Q: What is the target?

A: It is an integrase SAM-like N-terminal domain-containing protein from Lentilactobacillus, or possibly one domain of it. The binder is an antibody Fv.

Q: Here is the target sequence: MDPINEPATIQRAKQFLKDYRQWQLRKHSFSKWLNQPDTEMPQTAKQADFECQLRLRTLAAMREIDQPTALLADLLTDRYIHHLTIPQTVADLSTKYHQGYLAERTVNRYQNRALLIFAYACPRILLVK

And here is the starting Fv: VH: QVQLVQSGAEVKKPGASVKVSCKASGYTLDFPTMHWVRQAPGQGLEWMGYIIMLDGKIKYHQNFKDRVTMTRDTSISTAYMELSRLRSDDTAVYYCARDPDTSGGDAGMGYWGQGTTVTVSS VL: DIVMSQSPSSLSASVGDRVTITCKSSQSLYDSDDEKNYLAWYQQKPGKSPKLLIYWASKLHSGVPDRFSGSGSGTDFTLTISSLQPEDFATYYCQQRYDDYTFGQGTKLEIK

Computed backbone of the complex, before any changes:
């Protein structure tokens, strides 16, 4: 099996998660535009909803693996779903998991590991060889 | 377009609590971060904290964390800020604010409420 | 907390002048992962809510006149008004958004 290109995989997963907000905007704009409870959602709105759920459900799947992986999923949620900075993420995770204060460089290392695990967990092909 | 409408002015005695509401209309995002900022008379802007409307995740500035509670009701697109054990130096205008929808996230506070004047006097 | 220091605290200028306001942070606001400086500039007129001018240090917010510009990186940032107009009389605030969202103390701009 060819080895995974970890830097490229991490970058692809990062961009995939960063795209969440654009899909969220598209989904919400279509719902507001239609303003019709009985109208079938257009194909582009269905795709936007799917793209949002794909990212959120992949994070949920990571949370079910074990406690260390749940922390990594929460890290990605903070960084890419909520757009928190690294120091803000450090504060949140330190409080939630009752760990000593994490150094920013440790969160950066955890972020790369989290992105790699996300790429393995995601039904969309994110691995780069 | 998003508009943030806050509850009306309040007069409180020291030791009381105040709860300010901020209702968003014309909302275009499912998961905005709502910030609270206050401004004492003749003074600068002071960030108090935020709440993320999706899941209720909060962050309070250290100066307020023992006295402030931020909550939300997503069914009516409303955020709340409650400040307890009020003192005279809590007299200020309290604002809610959030990022603009078009920024791609975490840019700045592009939408502001009109402000709620809270006066604390004996 | 990241401390934000603005300079000057106040200034007077004439219509048409080029005005600069500086903001220094006690820590870098640059995130190499996002390639952004988490600094914003706001304008506030008496009795009004603040108005966003600049975000990510240099990005002009929609609807803001192009005489406003932002520059700088890391710890040193500048707001520039290239040709001061009468409606620019206000107080200006920088804000770091890298940690606890703290504001500078403000710069009051008075038009002579």
């Amino acid at each position: 099996m060819d080895p995974i290109n970890e830097p490229a995989t991490i970058q692809r997963a990062k961009q995939f998660l960063k795209d969440y907000r654009q899909w969220q905007l598209r989904k919400h704009s279509f719902s507001k535009w239609l303003n019709q409870p009985d109208t079938e959602m257009p194909q582009t709105a269905k795709q936007a909803d799917f793209e949002c759920q794909l990212r959120l459900r992949t994070l949920a799947a990571m949370r079910e693996i074990d406690q260390p992986t749940a922390l990594l999923a929460d890290l990605l949620t903070d960084r890419y779903i909520h757009h928190l900075t690294i120091p803000q993420t450090v504060a949140d995770l330190s409080t939630k998991y009752h760990q000593g204060y994490l150094a920013e460089r440790t969160v950066n290392r955890y972020q790369n590991r989290a992105l790699l695990i996300f790429a393995y967990a995601c039904p969309r092909i994110l691995l780069v060889k | 377009q998003v508009q943030l409408v806050q509850s009306g002015a309040e007069v409180k005695k020291p030791g009381a609590s105040v709860k300010v509401s901020c209702k968003a209309s014309g909302y275009t995002l499912d998961f905005p971060t709502m910030h609270w900022v206050r401004q004492a008379p003749g003074q600068g802007l002071e960030w108090m904290g935020y709440i993320i409307m999706l899941d209720g995740k909060i962050k309070y500035h250290q100066n307020f964390k023992d006295r402030v509670t931020m909550t939300r009701d997503t069914s009516i697109s409303t955020a709340y800020m409650e400040l307890s054990r009020l003192r005279s130096d809590d007299t200020a205008v309290y604002y809610c604010a959030r990022d603009p929808d078009t920024s791609g996230g975490d840019a700045g506070m592009g939408y502001w409420g009109q402000g709620t004047t809270v006066t604390v006097s004996s | 907390d990241i401390v934000m220091s603005q300079s000057p605290s106040s200034l007077s200028a004439s219509v048409g002048d080029r005005v600069t306001i500086t903001c220094k942070s006690s820590q870098s606001l640059y995130d190499s992962d996002d390639e952004k400086n988490y600094l914003a500039w706001y304008q506030q007129k008496p009795g009004k809510s603040p108005k966003l001018l600049i975000y990510w240090a240099s990005k002009l917010h929609s609807g803001v006149p192009d005489r406003f510009s932002g520059s700088g990186s890391g710890t040193d940032f500048t707001l520039t008004i290239s040709s001061l107009q009468p409606e620019d009389f206000a107080t200006y605030y920088c804000q770091q958004r890298y940690d606890d969202y703290t504001f500078g103390q403000g710069t009051k701009l008075e038009i002579k």

Where do they meet?

A: Numbering sequentially along each chain, the site includes a helical stretch around target Arg21 to His28, and the target's His82 to Thr85 loop with its flanking helices. All structures and effects here come from a model's assessment of the predicted interface, not from measurement.

Q: What does heavy-chain Lys57Ser do in CDR-H2?

A: It is predicted to bind far worse than the start. Lys57 forms salt bridges with target Asp78 and Asp92 and rests against target His82. Serine is short and neutral, so it probably cannot serve that acidic patch, though this variant's pose is too uncertain to read.

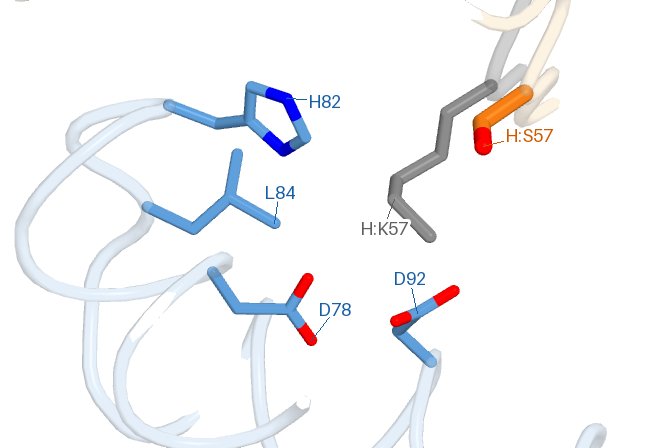
Heavy-chain Lys57Ser, with the old side chain gray, the new one orange, and target Asp78, His82, Leu84 and Asp92 blue. These views use one predicted model apiece and draw its polar contacts as dashes; the text counts only contacts that most of the models share.

Q: And heavy-chain Tyr27Leu, in CDR-H1?

A: The prediction is about level, so the start remains the running best. Leucine only grazes target His28, and the backbone hydrogen bonds to it from heavy-chain positions 27 and 28 disappear, apparently at little cost.

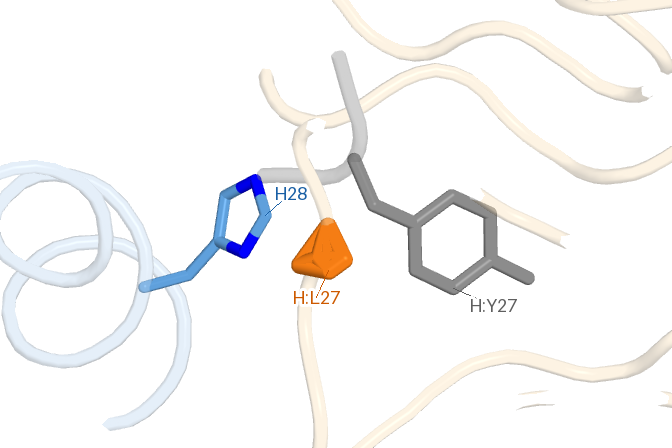
Heavy-chain Tyr27Leu beside target His28.

Q: What about heavy-chain Asp106Asn, in CDR-H3?

A: It comes out far ahead in the prediction and becomes the running best. Aspartate hardly reaches target His83, whereas asparagine lies against it and hydrogen bonds to its backbone and to target Gln88. The amide can donate hydrogen bonds where a carboxylate cannot, which probably explains the gain. Heavy-chain Leu54 also settles against target His82.

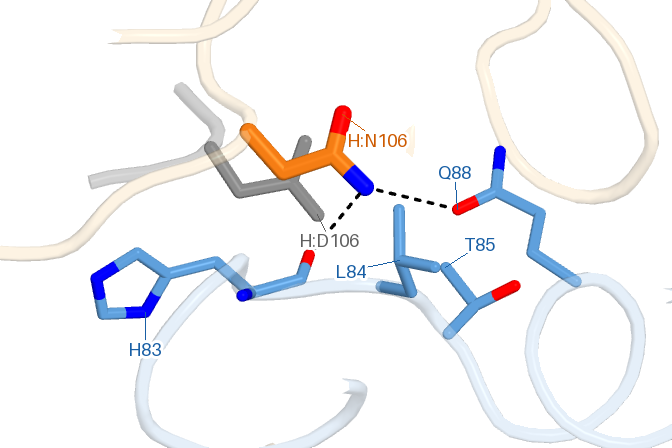
Heavy-chain Asp106Asn with target His83, Leu84, Thr85 and Gln88.

Q: How does heavy-chain Tyr50Met fare in CDR-H2?

A: It is predicted to weaken binding and is dropped. Both side chains merely brush target Leu84, but heavy-chain Leu54 loses its contact with target His82. The aromatic ring may help by supporting the loop.

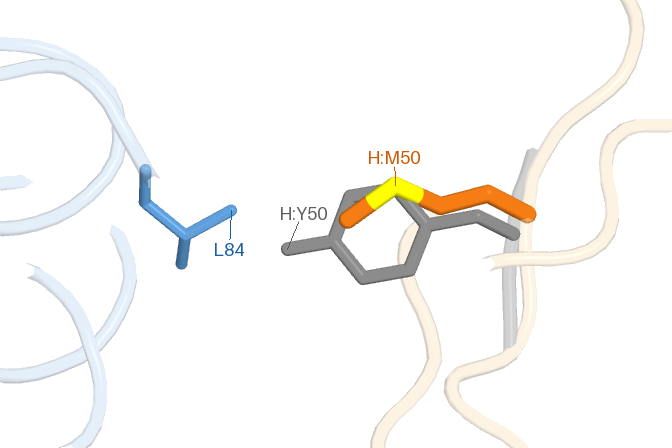
Heavy-chain Tyr50Met near target Leu84.

Q: What if heavy-chain Lys57Ser is paired with light-chain Asp31Leu, in CDR-L1?

A: Predicted binding is about unchanged, and neither swap is kept. Ser57 gives up the salt bridges, but replaces a like-charge approach to target Lys96 with a hydrogen bond. Leu31 nestles against target Thr85 and Ile86, which the aspartate only skims. Gains and losses may cancel.

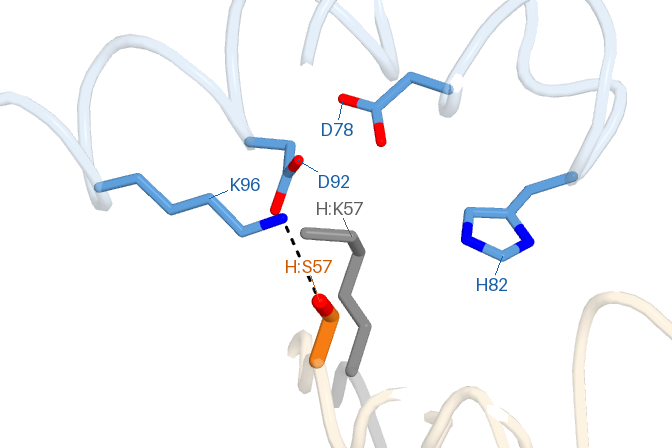
Heavy-chain Lys57Ser with target Asp78, His82, Asp92 and Lys96.

Q: And heavy-chain Lys57Ser alone on the running best?

A: The calculation disfavors it, so lysine stays. The hydrogen bond to target Lys96 appears again, but seems a poor trade for the salt bridges, and heavy-chain Asp55 loses its bond to target His82. By comparison, light-chain Leu31 appears to offset this cost in the paired variant.

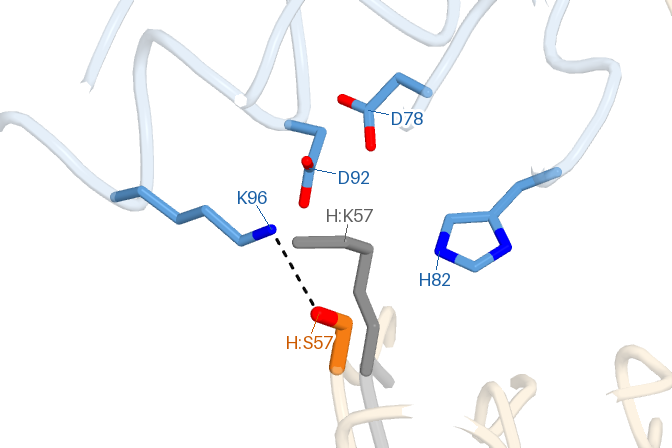
Heavy-chain Lys57Ser among target Asp78, His82, Asp92 and Lys96.

Q: What happens with heavy-chain Gly105Arg, in CDR-H3?

A: It is predicted to bind worse and is set aside. Glycine scarcely meets target His83, while arginine leans on both His83 and target Arg21. Despite added hydrogen bonds elsewhere, heavy-chain Leu54 comes away from target His82. Bulk and positive charge beside a target arginine may outweigh the extra contact.

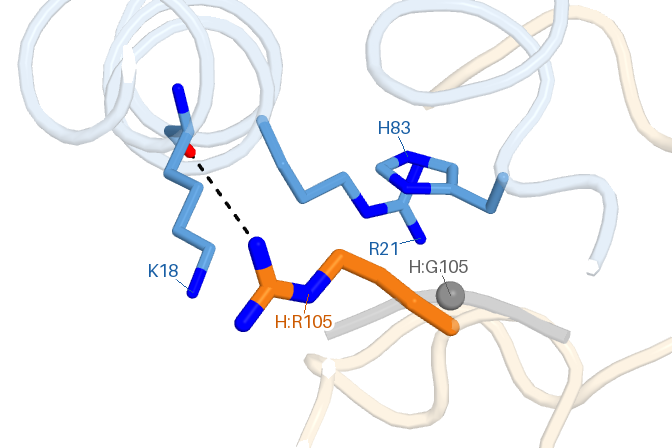
Heavy-chain Gly105Arg with target Lys18, Arg21 and His83.

Q: And heavy-chain Ile52His, in CDR-H2?

A: It comes out behind in the prediction, so isoleucine stays. Either residue sits against target His82, but with histidine, nearby heavy-chain Leu54 no longer does. A branched, nonpolar side chain may fit here better than a polar ring.

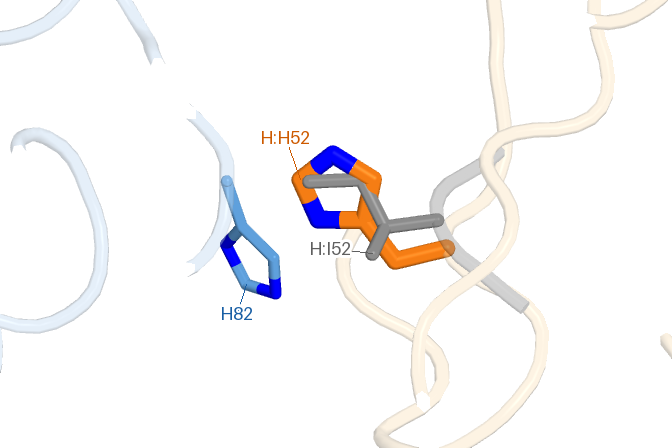
Heavy-chain Ile52His beside target His82.

Q: What about heavy-chain Phe31Glu in CDR-H1 with light-chain Asp100Glu in CDR-L3?

A: The pair is predicted to strengthen binding and joins the running best. Heavy-chain position 31 shifts from a faint contact with target Gln24 to one with target His28, while light-chain position 100 stays at the fringe of target Gln88. These contacts do not explain the gain, and neither swap can be credited alone.

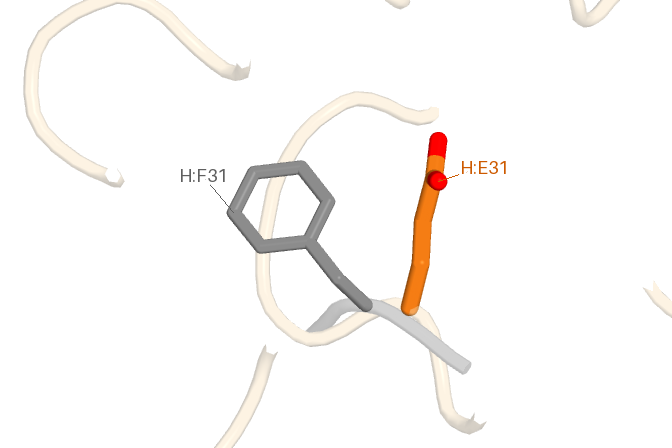
Heavy-chain Phe31Glu, with no target residue close enough to draw.

Q: How do heavy-chain Leu29Thr and Asp30Ser fare together in CDR-H1?

A: They roughly tie with the running best in the prediction and are not kept. Thr29 makes fuller contact with target His28 than leucine does, while Ser30 gives up aspartate's salt bridge with target Lys27 and backbone hydrogen bond to target Gln24. The changes may balance.

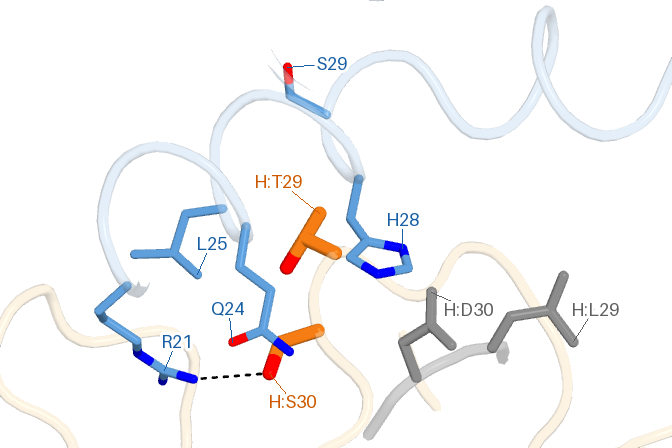
Heavy-chain Leu29Thr and Asp30Ser near target Gln24, Leu25 and His28, with the old binder laid onto the new pose.

Q: And heavy-chain Asp55Gly in CDR-H2 with light-chain Tyr101Met in CDR-L3?

A: This variant is predicted to bind worse and is dropped. Asp55 hydrogen bonds to target His82, and Tyr101 to target Gln88. Glycine makes no consistent contact, and methionine only grazes Gln88. Losing these polar groups plausibly matters, but their shares cannot be separated.

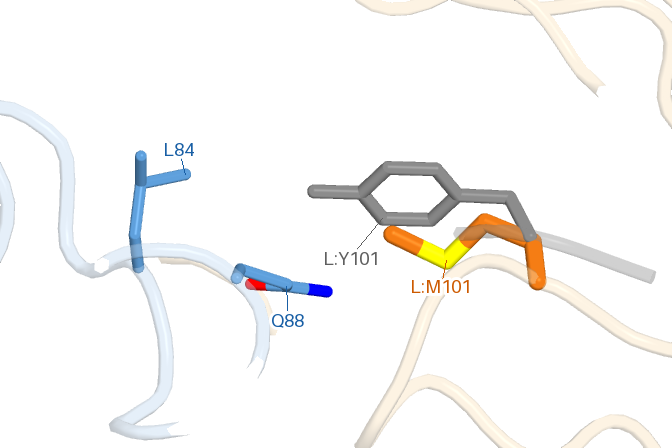
Light-chain Tyr101Met with target Leu84 and Gln88.

Q: What does light-chain Arg97Asn do in CDR-L3?

A: It is favored by the calculation and carried forward. Both residues make a backbone hydrogen bond to target Gln88, so the benefit looks indirect. Heavy-chain Asn106 picks up a bond to Gln88 that is absent just before this swap, although heavy-chain Asp30 loses its salt bridge with target Lys27. A smaller, neutral residue may let the neighboring loops settle.

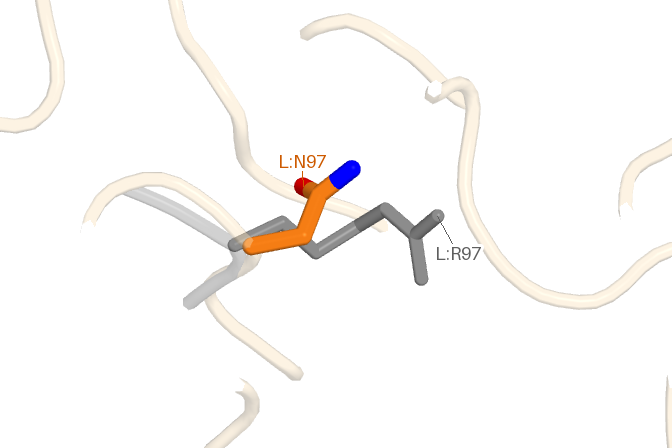
Light-chain Arg97Asn, with no target residue close enough to draw.

Q: What about heavy-chain Ile52Asn?

A: It falls far behind in the prediction and is not kept. Asparagine trades packing against target His82 for a hydrogen bond. Heavy-chain Leu54 leaves target Leu56, and heavy-chain Glu31 loses the bonds it has by now with target Gln24 and Lys27. Together with the histidine variant, this suggests position 52 needs nonpolar packing.

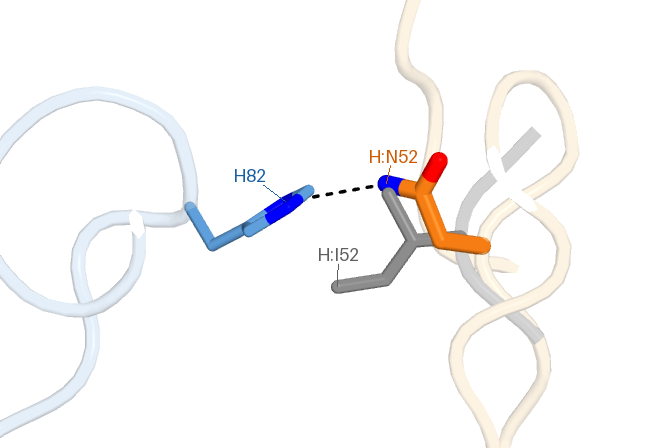
Heavy-chain Ile52Asn beside target His82.

Q: And heavy-chain Ser103Arg, in CDR-H3?

A: The calculation sees little difference, so serine stays. A backbone hydrogen bond to target Gln22 gives way to packing against the same residue, and heavy-chain Tyr27 slips off target His28. The exchange seems roughly even.

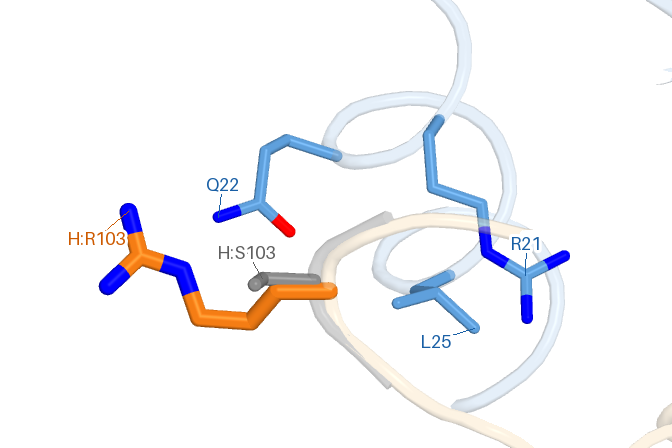
Heavy-chain Ser103Arg with target Arg21, Gln22 and Leu25.

Q: How does heavy-chain Thr102Pro in CDR-H3 fare with light-chain Asn97Ser?

A: The pair is predicted to weaken binding greatly and is dropped. Proline lies against target Leu25 and His28, but the backbone hydrogen bonds from heavy-chain positions 100 and 102 to target Arg21 vanish. Ser97 keeps the backbone bond to target Gln88. Proline's rigid ring and missing amide hydrogen could disrupt the loop, though neither swap is isolated.

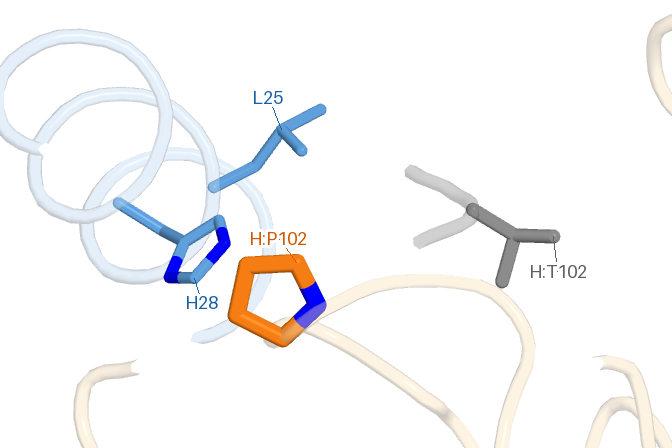
Heavy-chain Thr102Pro near target Leu25 and His28, with the old binder laid onto the new pose.

Q: Which design ranks highest overall?

A: The one combining heavy-chain Phe31Glu and Asp106Asn with light-chain Arg97Asn and Asp100Glu. It is predicted to bind far better than the start, with a confidently modelled interface.

Its sequence is: VH: QVQLVQSGAEVKKPGASVKVSCKASGYTLDEPTMHWVRQAPGQGLEWMGYIIMLDGKIKYHQNFKDRVTMTRDTSISTAYMELSRLRSDDTAVYYCARDPDTSGGNAGMGYWGQGTTVTVSS VL: DIVMSQSPSSLSASVGDRVTITCKSSQSLYDSDDEKNYLAWYQQKPGKSPKLLIYWASKLHSGVPDRFSGSGSGTDFTLTISSLQPEDFATYYCQQNYDEYTFGQGTKLEIK

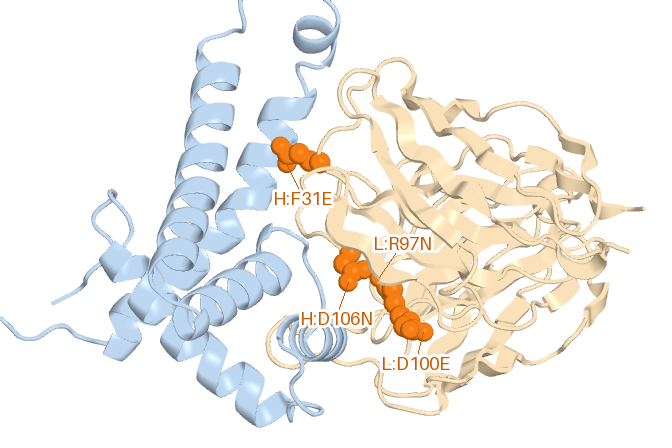
The final complex, with the target pale blue, the binder pale orange and side chains that differ from the start as orange spheres.

Q: So what does this target want from a binder?

A: Around target His82 to Gln88, the predictions favor a neutral amide at heavy-chain 106 and nonpolar isoleucine at heavy-chain 52, with lysine at heavy-chain 57 facing target Asp78 and Asp92. They prefer asparagine to arginine at light-chain 97, and tyrosine to methionine at heavy-chain 50.

In the final model, acidic side chains meet the target's basic ones: heavy-chain Glu31 pairs with target Lys27, and light-chain Asp33 and Asp34 with target Arg79. Light-chain Tyr38 and Tyr98 cover target Thr85, and CDR-H3 makes backbone hydrogen bonds to target Arg21 and Gln22, though the separate worth of these contacts is uncertain.

The predictions argue against polar residues at heavy-chain 52, arginine at heavy-chain 105, removing the polar groups of heavy-chain Asp55 and light-chain Tyr101 together, and combining heavy-chain Pro102 with light-chain Ser97.